Editing a nanobody against a bacterial family 2 glycosyltransferase

The target was a bacterial glycosyltransferase family 2 protein: MRGNLSVGVIVSTYNSPAYLARVLEGYRLQSRYPDELIVADDGSGPETAQVVEEFAARAPFPVRHVWHEDNGFRLAEIRNRAIARAESDYLIFTDGDCVPHPCFVADHARAFRPGSFVTGKRMLVGKDLSPTFLWKGFAGALASCLTGGLSGGHHLVRLPWYNPGKKGIRGLRGCNIAVARADLLEINGFNEQIVGWGREDSELVGRLFALGRSRRETPFSAIVFHLWHPENSRASLEENDRLLKESLESGSYRCPCGIVKE

The starting nanobody, numbered sequentially rather than by an antibody scheme, was: QVQLQESGGGLVQSGGSLRLSCAASRNLLLFKEMGWYRQAPGNQRELVASITRGGRLNYVDSVKGRFTISRDIAENTVYLQMNSLNPEDTAVYYCKGIIKGPYEISWYWGKGTQVTVSS

Predicted complex (target, then binder):
Amino acid sequence: MRGNLSVGVIVSTYNSPAYLARVLEGYRLQSRYPDELIVADDGSGPETAQVVEEFAARAPFPVRHVWHEDNGFRLAEIRNRAIARAESDYLIFTDGDCVPHPCFVADHARAFRPGSFVTGKRMLVGKDLSPTFLWKGFAGALASCLTGGLSGGHHLVRLPWYNPGKKGIRGLRGCNIAVARADLLEINGFNEQIVGWGREDSELVGRLFALGRSRRETPFSAIVFHLWHPENSRASLEENDRLLKESLESGSYRCPCGIVKE
Amino acid sequence: QVQLQESGGGLVQSGGSLRLSCAASRNLLLFKEMGWYRQAPGNQRELVASITRGGRLNYVDSVKGRFTISRDIAENTVYLQMNSLNPEDTAVYYCKGIIKGPYEISWYWGKGTQVTVSS
Repeated sequence: MRGNLSVGVIVSTYNSPAYLARVLEGYRLQSRYPDELIVADDGSGPETAQVVEEFAARAPFPVRHVWHEDNGFRLAEIRNRAIARAESDYLIFTDGDCVPHPCFVADHARAFRPGSFVTGKRMLVGKDLSPTFLWKGFAGALASCLTGGLSGGHHLVRLPWYNPGKKGIRGLRGCNIAVARADLLEINGFNEQIVGWGREDSELVGRLFALGRSRRETPFSAIVFHLWHPENSRASLEENDRLLKESLESGSYRCPCGIVKE
Repeated sequence: QVQLQESGGGLVQSGGSLRLSCAASRNLLLFKEMGWYRQAPGNQRELVASITRGGRLNYVDSVKGRFTISRDIAENTVYLQMNSLNPEDTAVYYCKGIIKGPYEISWYWGKGTQVTVSS
């Protein structure tokens, strides 16, 4: 059921058109449609654009495809471009390899509270199941857990319980974070100095804590199914850990190298 | 802030006519293409007619000769004139607009207007 809160979904992607098509189909099948969906494209080729165009023809809500030129792994930057175009009150960040549970958007809307941000969980889809994975109901998902095709089966249990006031960044999944748009603008979005894989989500959450926001965790709702892919390069992790440490030590919530360059 | 608002739907007898309007909150020439889609109960949304920024028209075969898409740029409004209606034309009709920029493309929909054709 849709309340006063408008909900936008920002789906990040890079050159994974088959996975993206499956993820986007999950949004066409939501129990509650998002008020907008933005594909934040980190510089994919034309096959990705075709997937988004075909989806947009069938989606019963506004769709936007936002991109920049292919110049390395720049997730923070493309997410900021998407935030700048977004119009919804509440923005959910997820990935183009994370298939949403049918209640994903509704669950996020229900979990939201003023003064908070929401961090959800993911179940992992095995390599062999990933090319054909679809949500086929609880029984099908349970069967996949029993055969080893899905991990994290305790997240299949649906309960109206939230972990309010969770401290720190442990257990954070960058593919399942939702933040009020006003708060994202106040902290100036993601820190664009963070390039390459890792820590852009932790750095954002640290600044949300500095803004005085509380973390609400959703272990039994708002679930995504993360399709298998080879591990990302960790070459940037040492530098990104340094940037994260600097941000946390500053105590400042507003990033100078974010949506607006200051 | 792009908004599309349809109007002009209603109940009409077979053989009758209706004119649908889609008021856009922005200049029509910002849209690469605008069009009308329809969705009958239990079916997927399907194209009915479209008009490009340059004025090129496109129609699905089932409506050729009966429906006319047009626009009034000064009024930021796209029209669908529907003549010789039959019960198979019964559906919710949606206005769609496409805006394309150098690093962005956006697809917008109106909320729809019901057209019911009685036998």

All structures, and all judgments of whether an edit helped or hurt binding, were computed rather than measured.

Swapping Lys96Tyr/Tyr103Trp/Glu104Gln/Trp107Ser into CDR3 of the starting design, the first template, was predicted to leave a far weaker binder. No reliable complex emerged. Glu104 had formed salt bridges with the target's Arg64 and Arg85, and Trp107 had lain across the target's Val52, Glu53, Ala56, Val63 and His65. Removing that charge and that ring together was probably costly.

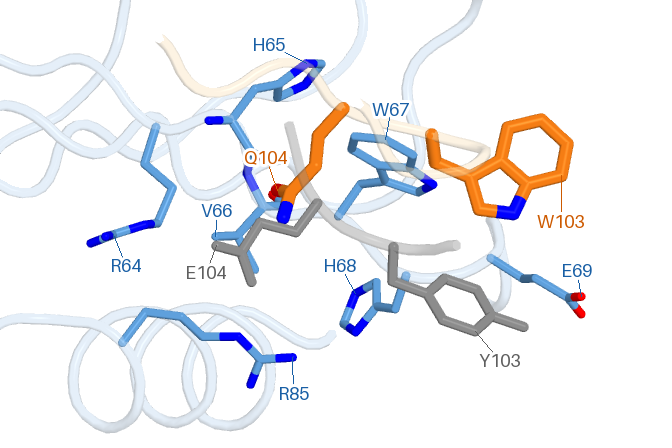
Tyr103Trp/Glu104Gln overlaid on the template's pose near the target's Arg64, Trp67 and Arg85, with old side chains gray, new ones orange and target residues blue. In every panel, a dashed line is a polar contact in that particular model; the text follows the consensus of the predictions, so the two can differ.

Following Tyr103Glu/Ser106Asp, predicted binding was greatly reduced. Tyr103 had rested against the target's Trp67, while Ser106 only grazed the target's Val63 and Arg64. The variant could not be placed with confidence, but losing the aromatic packing and bringing an acid near the target's Glu69 may have hurt.

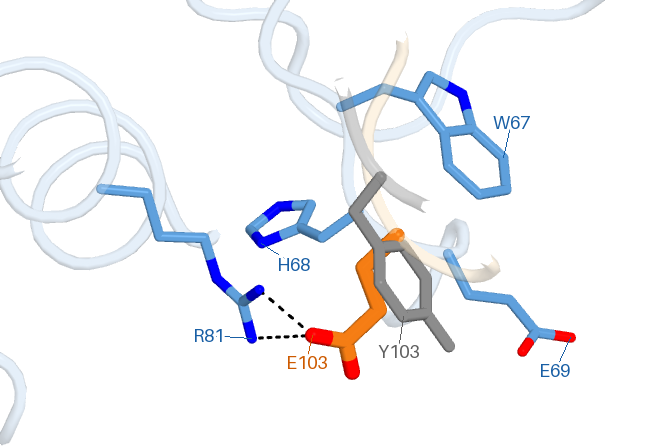
Tyr103Glu beside the target's Trp67, His68, Glu69 and Arg81.

The Tyr103Phe/Ile105Asp/Ser106Arg/Tyr108Val variant was expected to bind far less tightly than the template. Its position on the target was uncertain. The edits put a charge where Ile105 had packed against the target's His65 and Trp67, brought an arginine toward the target's Arg64, and removed Tyr108's hydrogen bond to that residue.

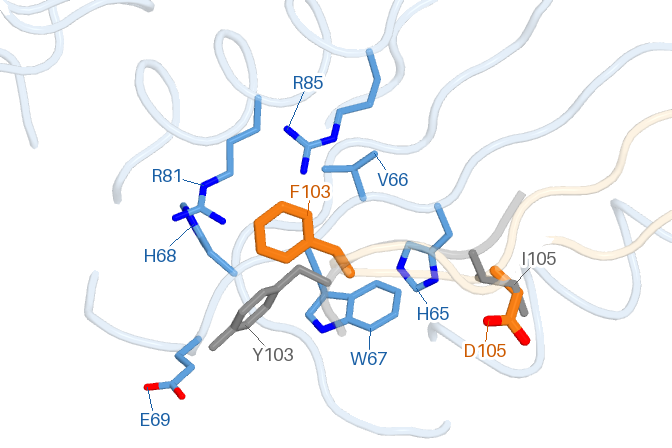
Tyr103Phe/Ile105Asp superposed on the template's pose near the target's His65 and Trp67.

When the binder carried Ile105Asn/Ser106Thr, its computed affinity fell. Asn105 kept the backbone hydrogen bond to the target's His65 but stopped packing against it. Thr106 gained a hydrogen bond to the target's Arg64 as Tyr108 lost its own, and the binder's Lys100 paired with the target's Glu53. The new polar contacts apparently did not repay the losses.

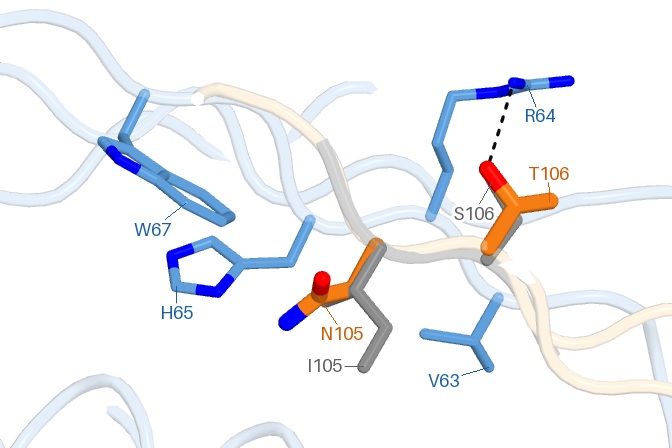
Ile105Asn/Ser106Thr beside the target's Arg64, His65 and Trp67.

With Tyr103Arg/Glu104Ile/Ile105Leu/Ser106Tyr, the modelled hold on the target loosened sharply. No convincing arrangement was found. The variant had given up Glu104's salt bridges with no other acid to replace them, and had altered both side chains that leaned on the target's Trp67.

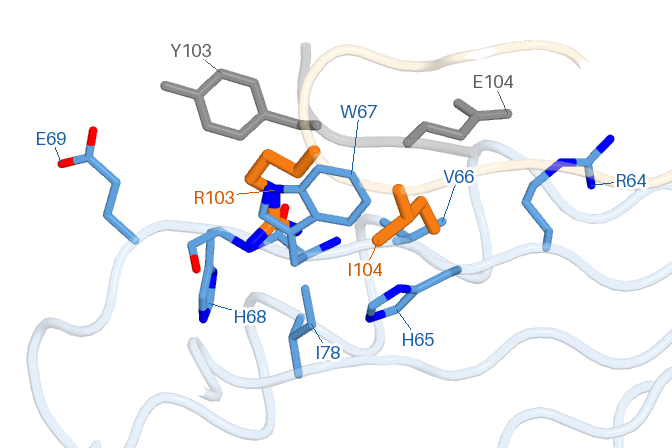
Tyr103Arg/Glu104Ile laid onto the template's pose near the target's Arg64, Val66 and Trp67.

The Tyr103Phe/Glu104Gly/Ser106Arg/Tyr108Phe variant's predicted affinity decreased steeply. Its pose was unresolved, but the chemistry suggested a cause: the target's Arg64 lost both its acidic partner and its tyrosine hydrogen bond, and was offered another positive charge instead.

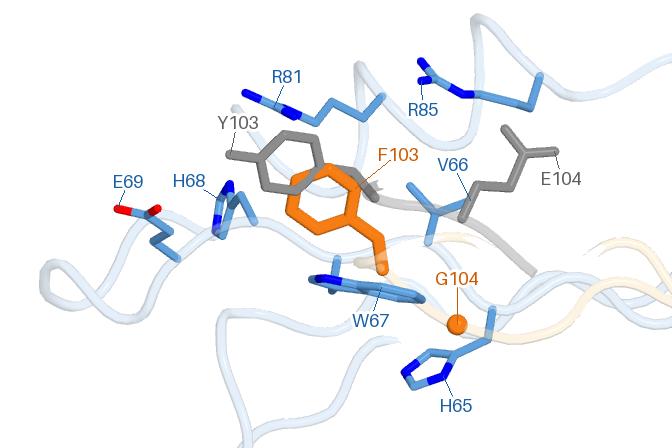
Tyr103Phe/Glu104Gly set on the template's pose near the target's Val66, Trp67 and Arg85.

Swapping in Glu104Tyr/Ser106Asp/Trp107Tyr/Tyr108Gln was predicted to make a stronger binder. Asp106 took over the salt bridges to the target's Arg64 and Arg85, while Tyr104 packed against the target's Val66 and Arg85. Tyr107 covered less than the tryptophan had, but kept its packing on the target's Ala56 and Val63 and its backbone bond to the latter. Gln108 made only glancing contact. Moving the acid plausibly freed position 104 for a ring without sacrificing charge pairing, though no edit was tested alone. This variant became the template.

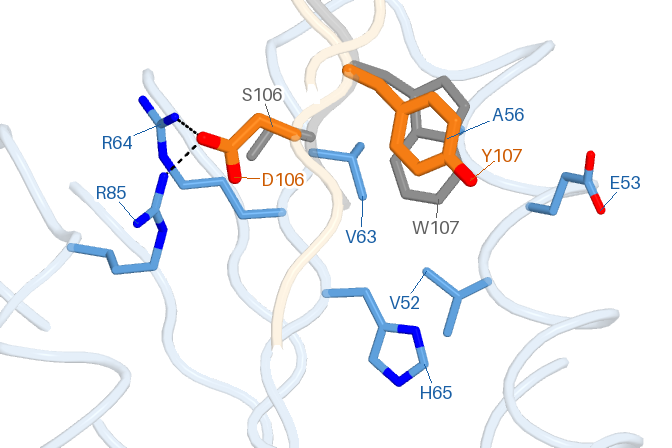
Trp107Tyr/Ser106Asp beside the target's Ala56, Val63, Arg64 and Arg85.

Following Asp106Pro/Gln108Phe, computed binding dropped markedly. The binder no longer settled on a credible pose. Proline removed the acid serving the target's Arg64 and Arg85, and may also have distorted a stretch of CDR3 that paired backbone to backbone with a target strand.

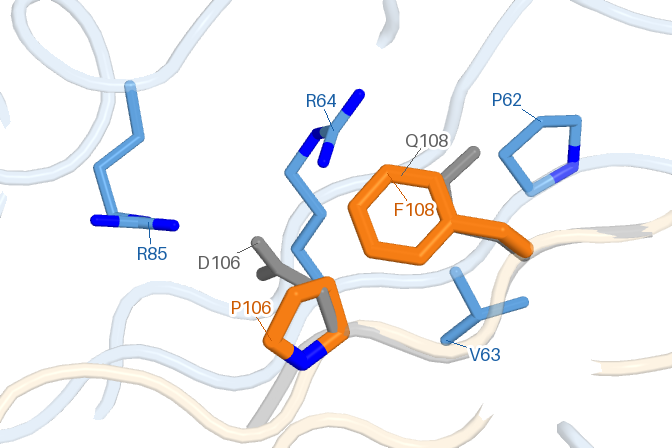
Asp106Pro/Gln108Phe overlaid on the template's pose near the target's Pro62, Arg64 and Arg85.

The Tyr103Gln/Gln108Trp variant was expected to bind more tightly than the template. Gln103 gave up the tyrosine's contacts with the target's His68 and Glu69, but stayed on the target's Trp67 and hydrogen-bonded to its Arg81. Trp108 packed against the target's Pro62 and Arg64, which glutamine had only brushed; a broad ring suits both proline and the flat face of arginine. The binder's Ile105 also regained packing on the target's His65, lost in the previous template. Both edits were carried forward.

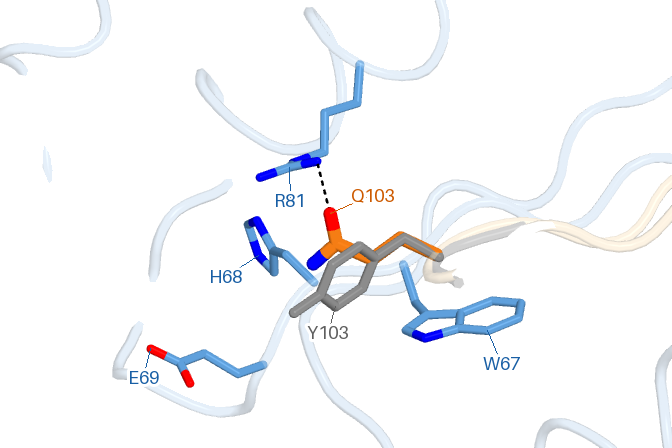
Tyr103Gln beside the target's Trp67, His68, Glu69 and Arg81.

When the binder carried Ile105Leu/Tyr107Phe, its predicted affinity fell a long way. No dependable pose remained. Ile105 had packed on the target's His65 and Trp67, and Tyr107 on its Glu53, Ala56 and Val63. Leucine favors a strand less than isoleucine does, but the contacts did not explain so large a loss from such conservative edits.

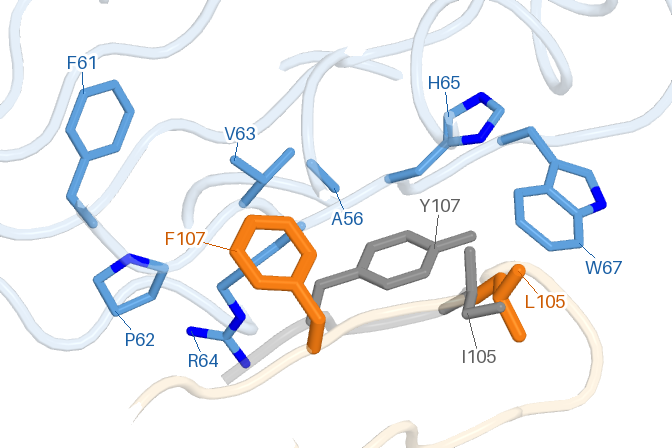
Tyr107Phe/Ile105Leu superposed on the template's pose near the target's Ala56, Val63, His65 and Trp67.

With Lys96Trp/Gln103Asn/Asp106Gln/Trp108Asp, the modelled grip loosened greatly. Trp96 found no lasting contact. The shorter Asn103 kept its backbone bond to the target's Trp67 but lost the packing there and the bond to the target's Arg81. Gln106 offered the target's Arg64 a hydrogen bond in place of a salt bridge. Asp108 restored that salt bridge, but seemingly could not make up for the lost ring or the unpaired target Arg85.

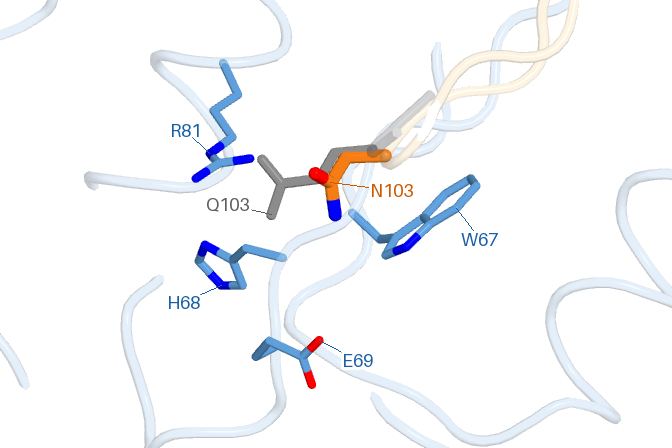
Gln103Asn beside the target's Trp67 and Arg81.

The Lys96Arg/Tyr104Trp variant's predicted affinity increased substantially. Arg96 packed on the target's Ala57, which lysine had scarcely reached. Trp104 met the same target residues as tyrosine, Val66 and Arg85, presumably covering them more fully. In the binder's framework, Arg45 gained contact with the target's Pro60, and Trp109 with the target's Phe61. The gain may therefore have reflected better seating overall, and the pair joined the template.

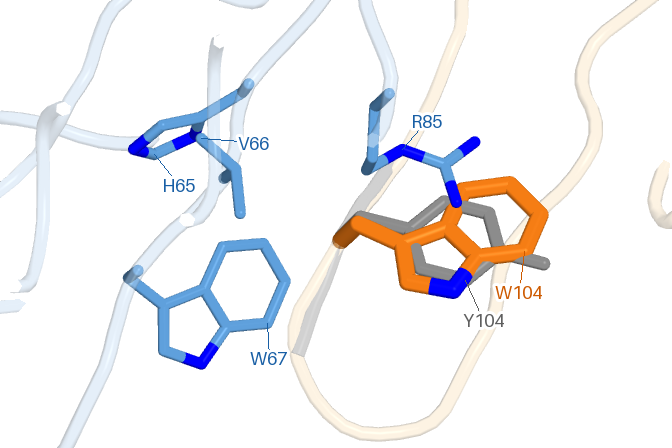
Tyr104Trp beside the target's Val66 and Arg85.

Swapping in Arg96Lys/Gln103Gly/Trp104Leu/Tyr107Trp was predicted to leave a much weaker binder. The complex could not be modelled with confidence. Glycine had no side chain to offer the target's Trp67 or Arg81, leucine offered less surface to the target's Val66 and Arg85, and lysine probably withdrew from the target's Ala57.

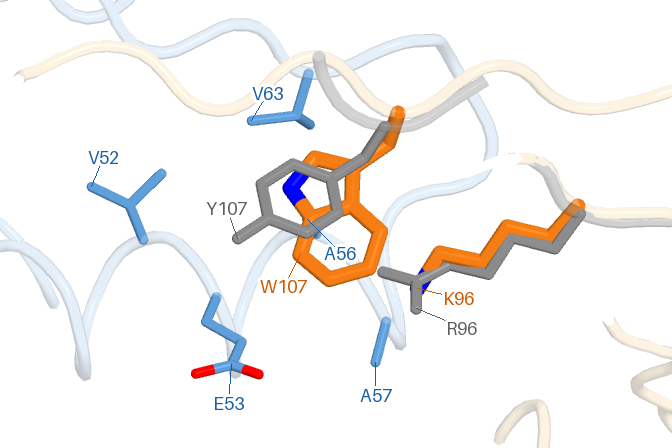
Tyr107Trp/Arg96Lys laid onto the template's pose near the target's Glu53, Ala56, Ala57 and Val63.

Following Arg96Ser/Ile105Leu, computed binding was heavily reduced. Ser96 lost touch with the target's Ala57, and Leu105 kept its backbone bond to the target's His65 but no longer packed against it. The binder's Gln44, Arg45 and Trp109 lost their packing on the target's Arg58, Pro60 and Phe61, respectively, suggesting that the framework had shifted.

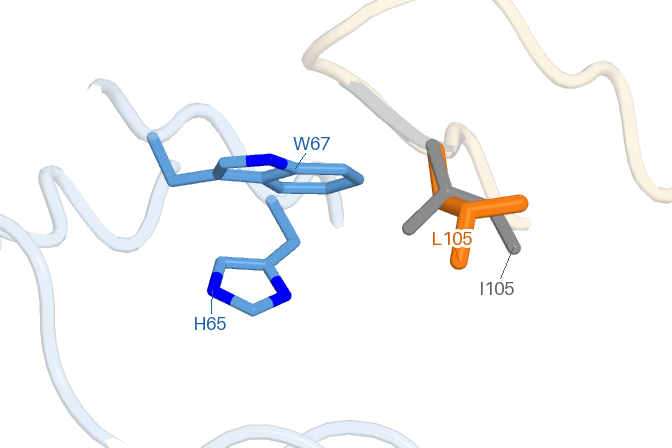
Ile105Leu beside the target's His65 and Trp67.

The Pro102Arg/Trp104Glu/Tyr107Trp/Trp108Tyr variant was expected to bind much less tightly than the template. Arg102, like the proline, hardly met the target. Glu104 added a salt bridge to the target's Arg85, and Trp107 spread onto the target's Val52 and His65. Tyr108, however, traded packing on the target's Pro62 and Arg64 for a hydrogen bond to the latter, and some framework packing was lost. Tryptophans at 104 and 108 appeared to be worth more than these polar contacts.

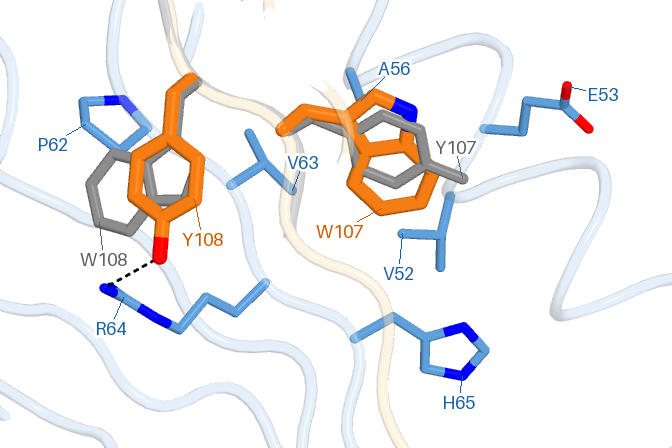
Tyr107Trp/Trp108Tyr beside the target's Val52, Pro62, Arg64 and His65.

When the binder carried Gln103Phe/Ile105Leu/Tyr107Val/Trp108Ala, its predicted affinity fell sharply. Its placement was again doubtful. Valine and alanine stripped away the rings that had covered the target's Ala56, Pro62, Val63 and Arg64, and Phe103 could not hydrogen-bond to the target's Arg81 as glutamine had.

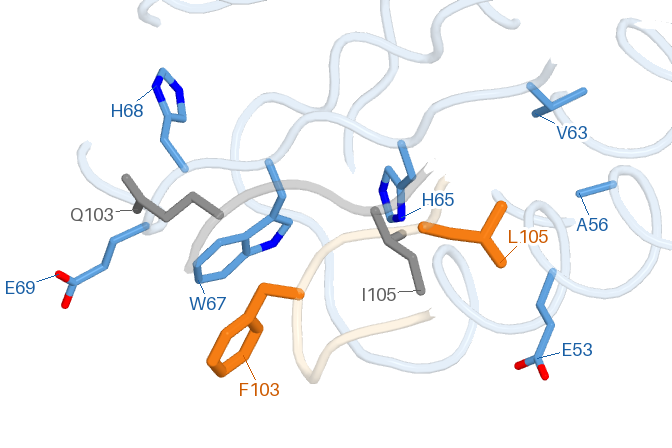
Ile105Leu/Gln103Phe near the target's His65, Trp67 and Glu69.

With Gln103Arg/Tyr107Trp, the modelled hold on the target loosened. Arg103 formed a salt bridge with the target's Glu69, but replaced the hydrogen bond to the target's Arg81 with a close approach of like charges. Trp107 added contact with the target's Val52. Repulsion was a plausible cause, although the larger ring may have shared the blame.

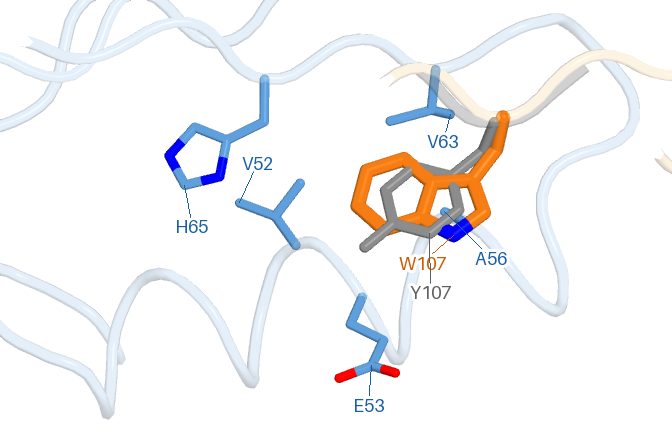
Tyr107Trp beside the target's Val52, Glu53, Ala56 and Val63.

The best design overall was the template produced by Lys96Arg/Tyr104Trp. Relative to the start it carried Lys96Arg/Tyr103Gln/Glu104Trp/Ser106Asp/Trp107Tyr/Tyr108Trp, and it was predicted to bind far better, with a confidently modelled interface.

Its sequence was: QVQLQESGGGLVQSGGSLRLSCAASRNLLLFKEMGWYRQAPGNQRELVASITRGGRLNYVDSVKGRFTISRDIAENTVYLQMNSLNPEDTAVYYCRGIIKGPQWIDYWWGKGTQVTVSS

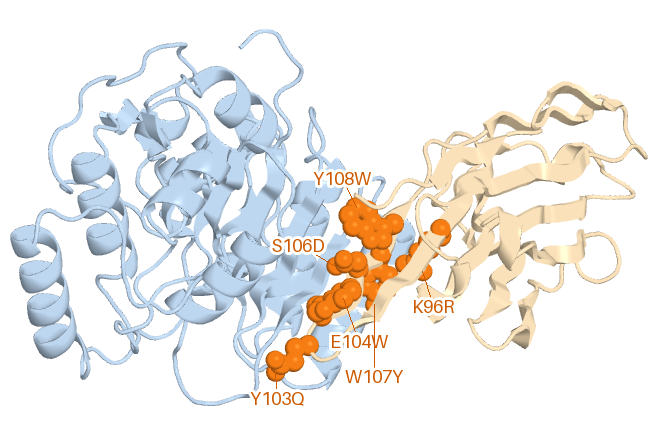
The final complex, with the target pale blue, the binder pale orange and side chains that differ from the start as orange spheres.

The predictions favored a CDR3 that ran along the target's strand, with binder positions 103, 105 and 107 bonded through the backbone to the target's Trp67, His65 and Val63. On that scaffold they favored an acid at 106 for the target's Arg64 and Arg85, and tryptophans at 104, over the target's Val66 and Arg85, and at 108, over its Pro62 and Arg64. The preferred set also had neutral, polar Gln103 reaching the target's Arg81, branched Ile105 against its His65 and Trp67, Tyr107 on its Ala56 and Val63, and Arg96 on its Ala57. The binder's Gln44, Arg45 and Trp109 supplied framework support along the target's Ala57 to Phe61.

The predictions disfavored leaving the target's Arg64 and Arg85 without an acid, placing arginine at binder position 103 or 106, and shrinking the rings at 104, 107 or 108 to non-aromatic side chains. Every replacement of Ile105, even leucine, came in a losing variant, as did every return to tryptophan at 107. Because edits always came in groups, these preferences were better supported in combination than one by one.